# Nanobody replacements against a Bacillota helix-turn-helix protein

The target was a helix-turn-helix domain-containing protein from Bacillota.

Target sequence: MRLSEEDKKCIKILYRNGLNVKETEKLLNNDFSKDAIKKHIYRHLNEFRNEHIINISLNKNKLKKEFKNIIKNNF

Starting nanobody, numbered sequentially along the chain: QVQLQESGGGLVEAGGSLRLSCLGSGLISSLLLVGWFRQAPGKEREFVASIFVGSGGTNYADSVKGRFTISRDNAKNTVYLQMSSLKPEDTAVYYCAGRDGIFDKVWGQGTQVTVSS

A model of the two together, with the target as the first chain:
């Protein structure tokens, strides 16, 4: 399945916030393979790799909390 | 930060239809997801519907499934809630809401929907 431009924008936002491929797949709520998301990150989002790593380390607990809220439709 | 503005509320007879609009002051496509909530007098605000901006994936509360449709129009920078088969219990203030990234929530000011029997 081909990623839309909107999918690519969401993957970029989520990657920069520190979400991994599994979490990103779940939030996109699509039948994408994780491979398509992984390839997009590897090929196009390398400039955000340091921001991704920093946000994991700074925001880990908040990220887990908000991820759970969003997947349960709790906004 | 994107700001959200609802419109399209009003008075409608039971069984009728109404379309709510949620216009962004900045690009709605920069939000992770957009949704609709409602609050009836004396009740807590409840989830109605949501749409993921990237995937277009939708989710609905059981009470509105099959009657309401959430959609978006990126060219008009607007998210819609098409309401059909309206019931008096759908009477509420309807709020548009969005997630600006994972952490930030934004809310509109609300639009009143009143369904007469």
């Amino acid at each position: 399945m081909r990623l839309s431009e909107e999918d690519k924008k969401c993957i970029k936002i989520l990657y920069r916030n520190g979400l991994n491929v599994k979490e990103t797949e779940k939030l996109l709520n699509n039948d994408f393979s994780k491979d398509a998301i992984k390839k997009h990150i590897y090929r196009h989002l390398n400039e955000f790799r340091n921001e991704h790593i920093i946000n994991i380390s700074l925001n880990k607990n908040k990220l887990k909390k908000e991820f759970k809220n969003i997947i349960k439709n709790n906004f | 930060q994107v700001q959200l503005q609802e419109s399209g509320g009003g008075l409608v007879e039971a069984g009728g239809s109404l379309r709510l609009s949620c216009l962004g002051s900045g690009l709605i496509s920069s939000l992770l997801l957009v949704g609709w909530f409602r609050q009836a007098p004396g009740k807590e605000r409840e989830f109605v519907a949501s749409i993921f901006v990237g995937s277009g994936g939708t989710n609905y509360a059981d009470s509105v499934k099959g009657r309401f449709t959430i959609s978006r129009d990126n060219a008009k920078n607007t998210v819609y809630l098409q309401m059909s088969s309206l019931k008096p219990e759908d009477t509420a203030v309807y709020y548009c809401a969005g997630r600006d990234g994972i952490f930030d929530k934004v809310w509109g000011q609300g639009t009143q929907v009143t369904v007469s029997s």

All structures and outcomes here were computed, and none was checked by experiment.

## The binder's three CDR loops

The first mutant was S30T+L32I+R99K, spanning CDR1 and CDR3. The starting baseline had no reliable pose, so its contacts were unknown. With these replacements, the binder's predicted hold on the target loosened. The mutant could not be placed reliably either, leaving the loss unexplained.

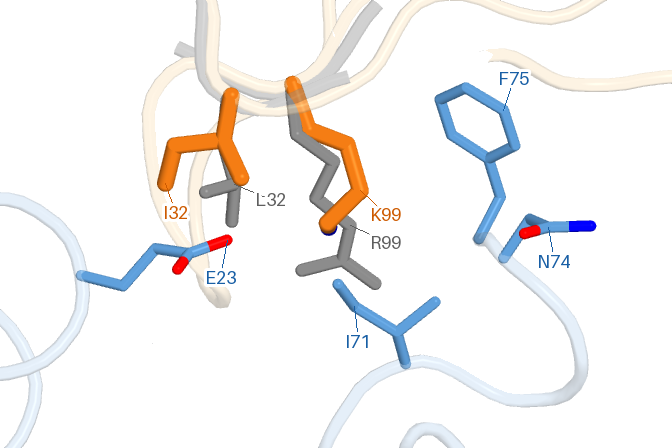
R99K and L32I (old side chains gray, new ones orange) with target E23, I71, N74 and F75 (blue). Throughout, dashed lines are the polar contacts of just the one model drawn; some don't hold up in repeat predictions, and the text doesn't count them.

F52H changed a CDR2 residue whose partners were likewise unknown. This variant was predicted to be a weaker binder than the baseline. Again, no trustworthy pose showed why.

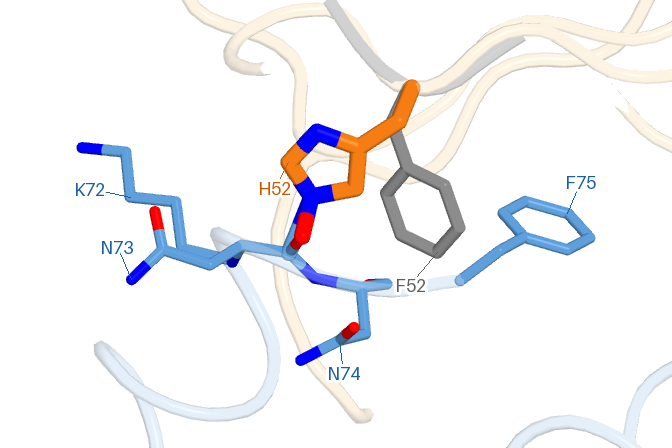
F52H with target K72, N73, N74 and F75.

Next came L33K in CDR1, still with no known contacts to lose. Computed affinity increased, and this became the baseline. A definite pose emerged, with K33 hydrogen bonding to target N73 and the I70 backbone while resting against F75. Lysine offers both a greasy stem and a hydrogen-bonding tip, which probably anchored the target's C-terminal end.

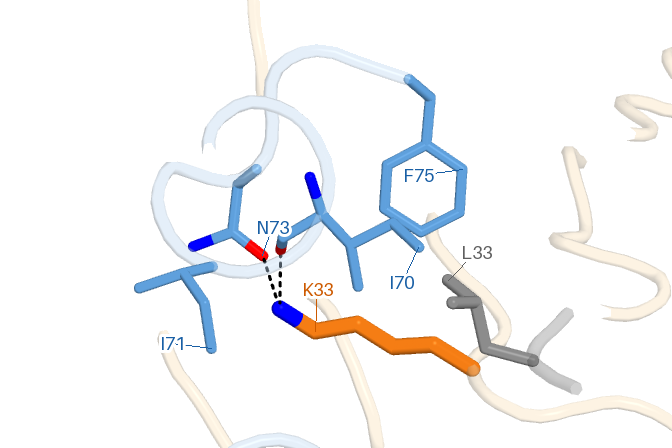
L33K with target I70, I71, N73 and F75.

## CDR3 and the surface around target E66

G101L+I102D+F103L rewrote three adjacent positions. G101 had grazed target I13 and I70, I102 had packed against target N17, L19, L63, E66, F67 and I70, and F103 against target N59, K62, L63 and E66. The modelled hold loosened sharply, and the pose became uncertain. Putting a charge at the well-packed position 102 may have contributed.

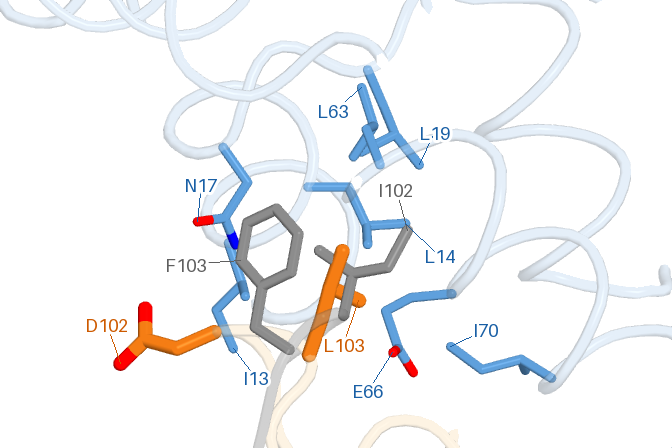
I102D and F103L with target N17, L19, L63 and E66.

R99Y replaced an arginine that formed a salt bridge with target E66 and lay against I70 and F75. The variant was a much weaker predicted binder than the baseline. No dependable pose remained, suggesting that this version of the binder relied on the charge pair.

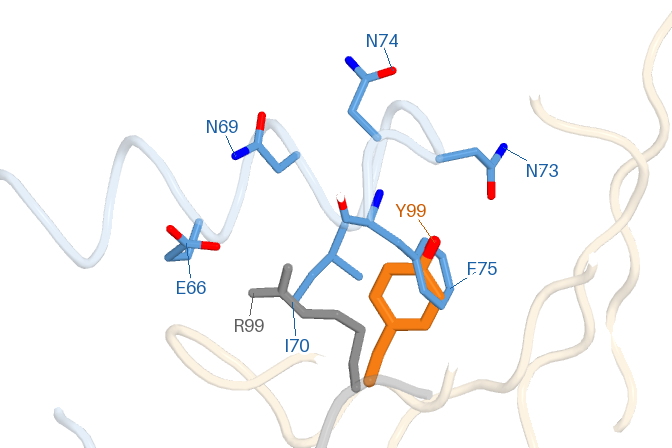
R99Y with target E66, I70 and F75.

S30D+R99Y+D104N changed the same arginine along with S30, which brushed target I13, and D104, which had no steady partner. Predicted affinity rose, and all three were carried forward. D30 formed a salt bridge with target K9, and Y99 hydrogen bonded to target E66 while covering I70 and F75. N104 stayed unengaged. The new charge pair may have offset the lost one, although S30D and D104N were not tested separately. A replacement that failed alone had worked in company.

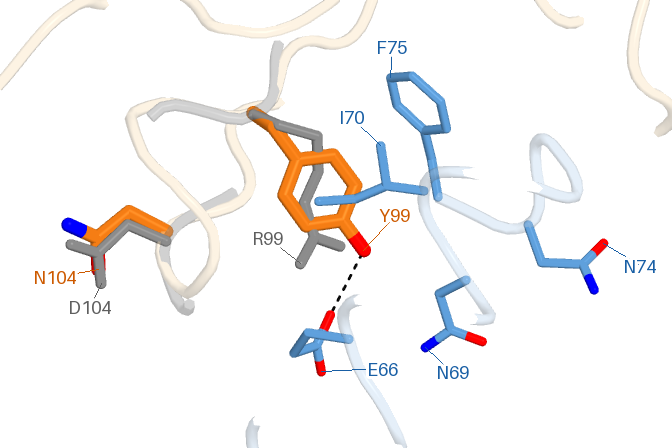
R99Y and D104N with target E66, I70 and F75.

I102D alone replaced the isoleucine lying against target N17, L19, L63, E66 and I70. The predicted grip loosened. D102 hydrogen bonded to target N17 and, through its backbone, to K62, while binder F103 left target N59 and K62 for I70. The polar bonds apparently did not repay the packing lost in this background.

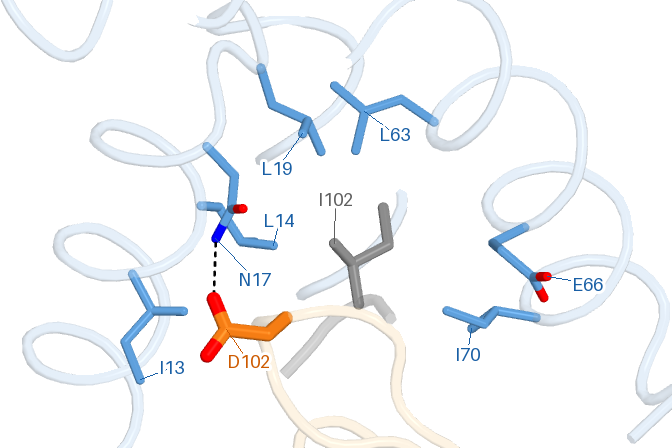
I102D with target N17, L19, L63 and I70.

D30S+I102F+F103G removed the bridge to target K9 and changed both CDR3 residues packed around target L63 and E66. This variant was modelled as a far weaker binder, with no settled pose. Losing a charge pair and a large nonpolar side chain together was a plausible cause.

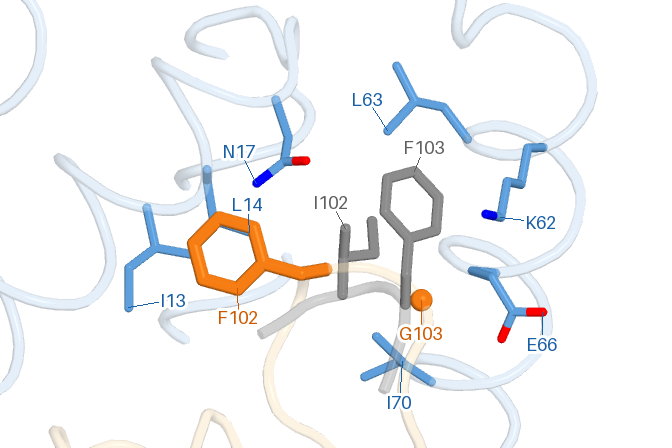
I102F and F103G with target N17, K62, L63 and E66.

## The target's C-terminal end and N29 loop

In G35Y+S55G+Y99L, G35 had skimmed target F75, S55 had hydrogen bonded to the target backbone at L28 and N29, and Y99 to target E66. Computed affinity fell below the baseline. The pose shifted, with Y35 and L99 both against target F75. New bonds elsewhere apparently failed to compensate for those the serine and tyrosine had made.

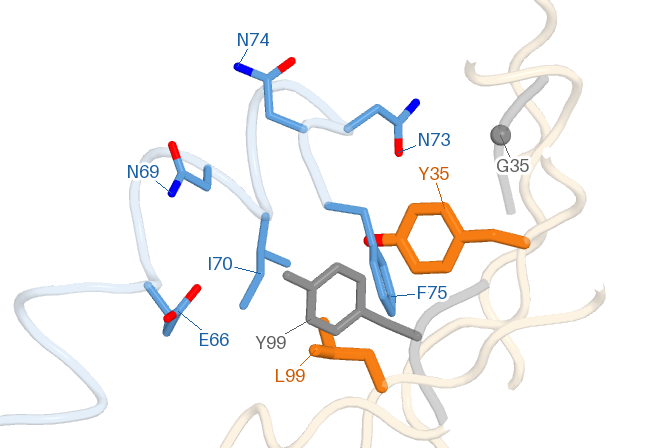
Y99L and G35Y with target E66, I70 and F75.

D30S+K33Q+Y99R altered the binder's links to target K9, E66, I70, N73 and F75. The expected hold slackened greatly, and no clear pose survived. S30 and R99 had been workable alongside K33 earlier, so suspicion fell on losing the lysine, though this mutant did not isolate it.

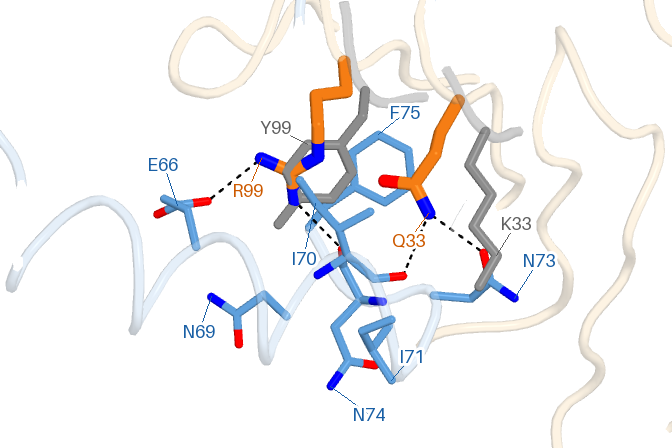
Y99R and K33Q with target E66, I70, N73 and F75.

S50N+G54Q+G57W enlarged three CDR2 residues. S50 had hydrogen bonded to target N73, G54 had grazed target S4, E6 and D7, and G57 had brushed target N29. The variant was predicted to bind far more weakly and could not be placed with confidence. Crowding was possible, but no contacts confirmed it.

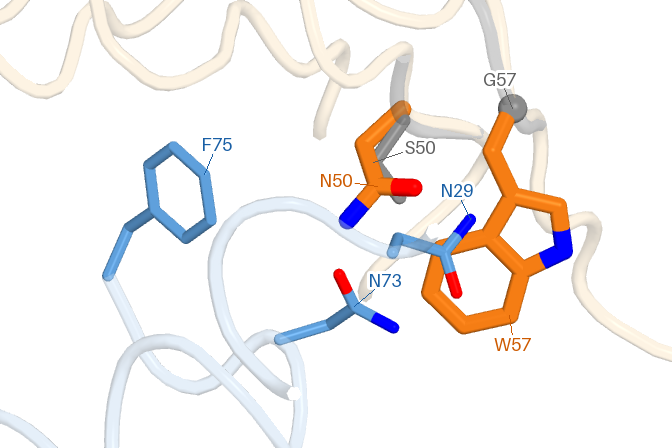
G57W and S50N with target N29, N73 and F75.

## The target's N-terminal helix and nearby surface

G101L added a side chain where glycine had only just reached target I13. Predicted affinity increased, and the leucine joined the baseline. L101 packed against target C10 and I13, probably filling vacant space. Its neighbours adjusted too: F103 gained target L14 and L19, while I102 was left with only glancing contacts.

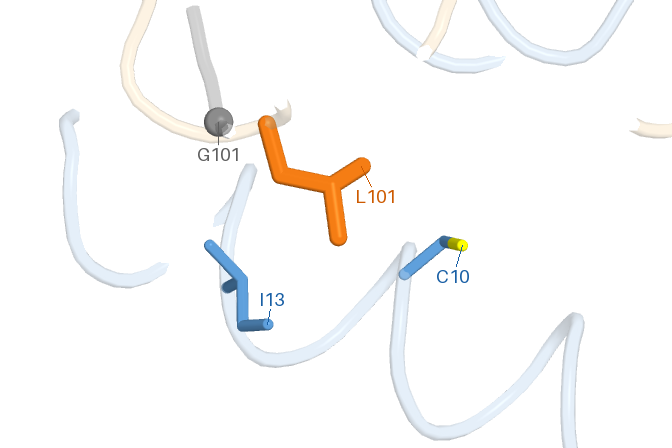
G101L with target C10 and I13.

G54R replaced a glycine that by then had no consistent partner. The modelled hold tightened, and the arginine was kept. R54 formed a salt bridge with target D7, hydrogen bonded to S4 and lay along E6, C10 and L28. A long, positive side chain seemed well suited to this acidic end of the helix.

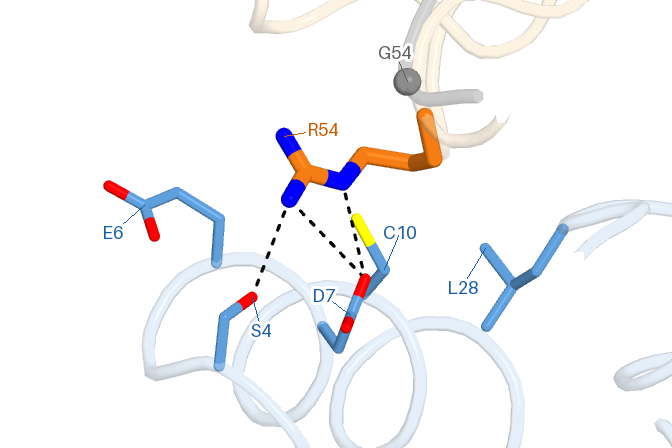
G54R with target S4, E6, D7, C10 and L28.

In L32G+F52L+S55N, L32 had rested on target L27, F52 on target L27, N29 and I71, and S55 had hydrogen bonded to target N29. This variant was a much weaker predicted binder, without a credible pose. Disturbing several contacts on one small patch probably cost too much.

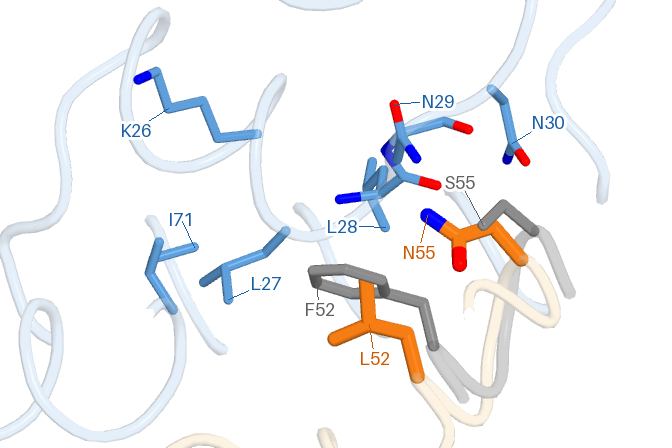
S55N and F52L with target L27, N29 and I71.

I102V shortened a side chain that now only skimmed target I13 and N17. Computed affinity roughly matched the baseline, which stayed as it was. V102 made a backbone hydrogen bond to target K62. The missing carbon had presumably been doing little.

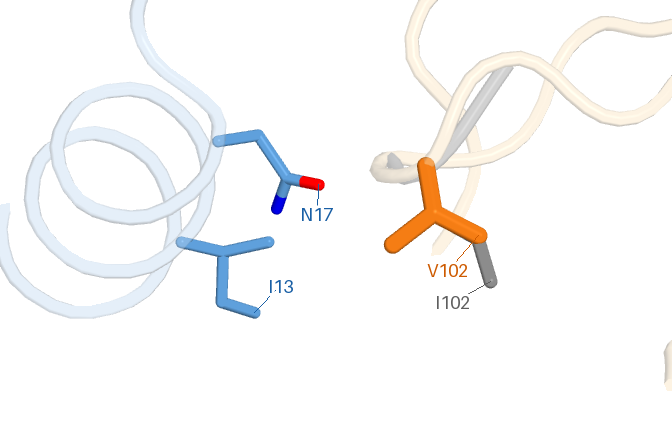
I102V with target I13 and N17.

## The surface from target L63 to F75

L32V+K33P+R54K changed the residues engaging target L27, the I70/N73/F75 patch and the D7 patch, respectively. The predicted hold loosened greatly. In a shifted pose, V32 and P33 packed around target I70, K54 found no steady partner, and binder D30 lost target K9. Proline cannot donate lysine's hydrogen bonds, which likely contributed.

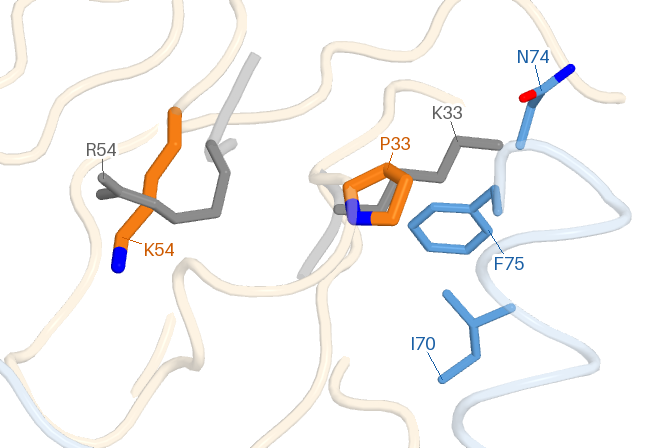
K33P and R54K with target I70, N74 and F75.

G98Q+F103Y+K105A replaced two residues that grazed target F75, plus F103, which nestled among target L14, L19, L27, L63, E66 and I70. The variant was computed to be a far weaker binder and had no reliable pose. A hydroxyl among those leucines, or bulk at position 98, might have been responsible.

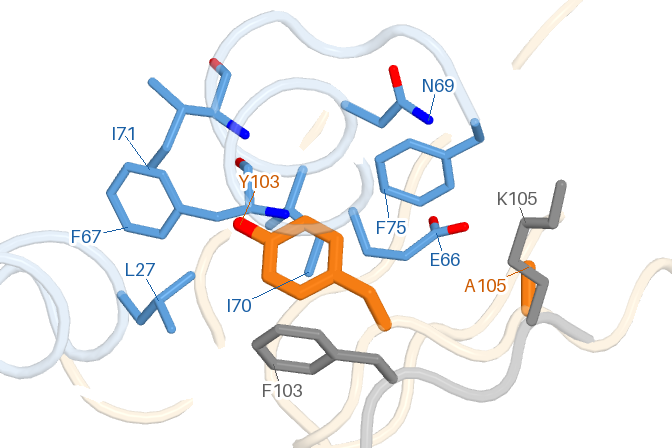
F103Y and K105A with target L27, E66, I70 and F75.

G57K+I102D+F103L changed that same phenylalanine and two lightly engaged residues, G57 near target N29 and I102 near target I13 and N17. Predicted affinity rose greatly, making this the baseline. D102 hydrogen bonded to target N17 and, through its backbone, K62. L103 packed against target L19, L63, E66 and I70, while K57 merely brushed target N29. The L101 backbone also gained a hydrogen bond to target N17, and N104 one to target K62.

No single replacement could take the credit. Aspartate may have become affordable because I102 had little packing left to lose. The same L101, D102 and L103 had fared badly together earlier, so the rest of the binder evidently mattered.

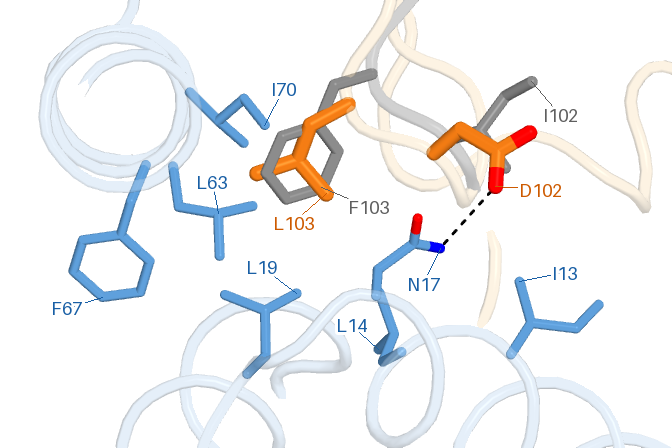
F103L and I102D with target N17, L19, L63 and I70.

In S50D+G98P+L103Y, S50 had bonded to target N73, G98 had skimmed target F75, and L103 had occupied the patch around target L63. The modelled hold loosened drastically. The binder took a different pose, with D50 grazing target N29, Y103 grazing target K26 and P98 unengaged. Proline may have distorted CDR3, or the more polar residues may have suited their sites poorly.

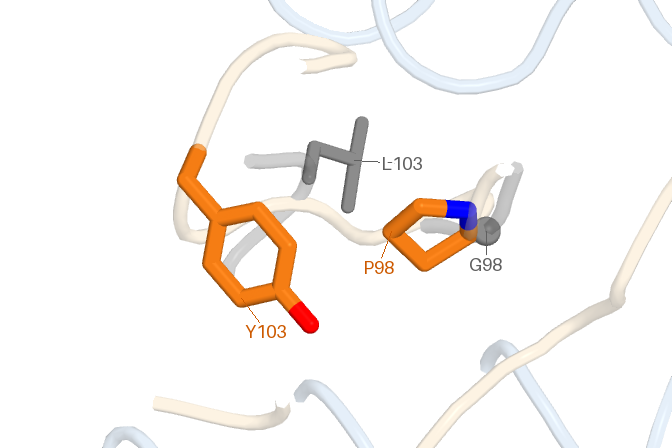
L103Y and G98P, with no target residue close enough to draw.

## The interface as a whole

The best design carried S30D+L33K+G54R+G57K+R99Y+G101L+I102D+F103L+D104N and was predicted to bind far better than the start.

Final sequence: QVQLQESGGGLVEAGGSLRLSCLGSGLISDLLKVGWFRQAPGKEREFVASIFVRSGKTNYADSVKGRFTISRDNAKNTVYLQMSSLKPEDTAVYYCAGYDLDLNKVWGQGTQVTVSS

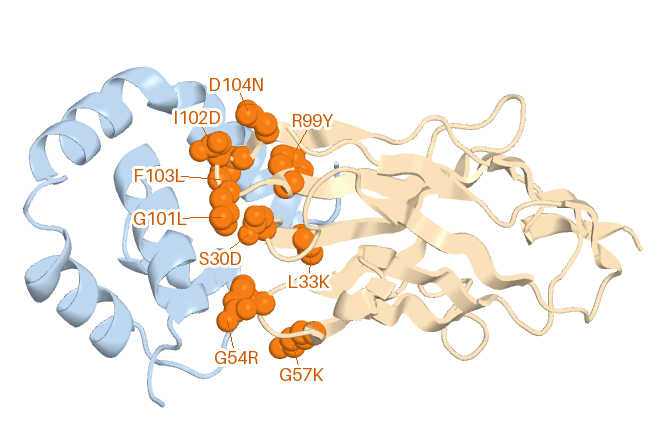
The final complex, with the target pale blue, the binder pale orange and side chains that differ from the start as orange spheres.

At the target's C-terminal end, the predictions favored hydrogen bonding combined with packing: binder K33 and Y99 covered target I70 and F75 while bonding to N73 and E66, supported by a small polar residue at binder position 50. Along the N-terminal helix, they favored complementary charges, binder D30 for target K9 and binder R54 for target D7, with a nonpolar L101 on target C10 and I13. Binder L32, F52 and S55 held the target's L27 to N30 stretch.

Position 103 suited leucine or phenylalanine, whereas aspartate at 102 was favored only with its surroundings remodelled. The predictions disfavored combinations that removed K33, stripped the contacts around target N29, enlarged binder S50 or G98, or put glycine or tyrosine at 103, although those warnings all came from mutants with several replacements.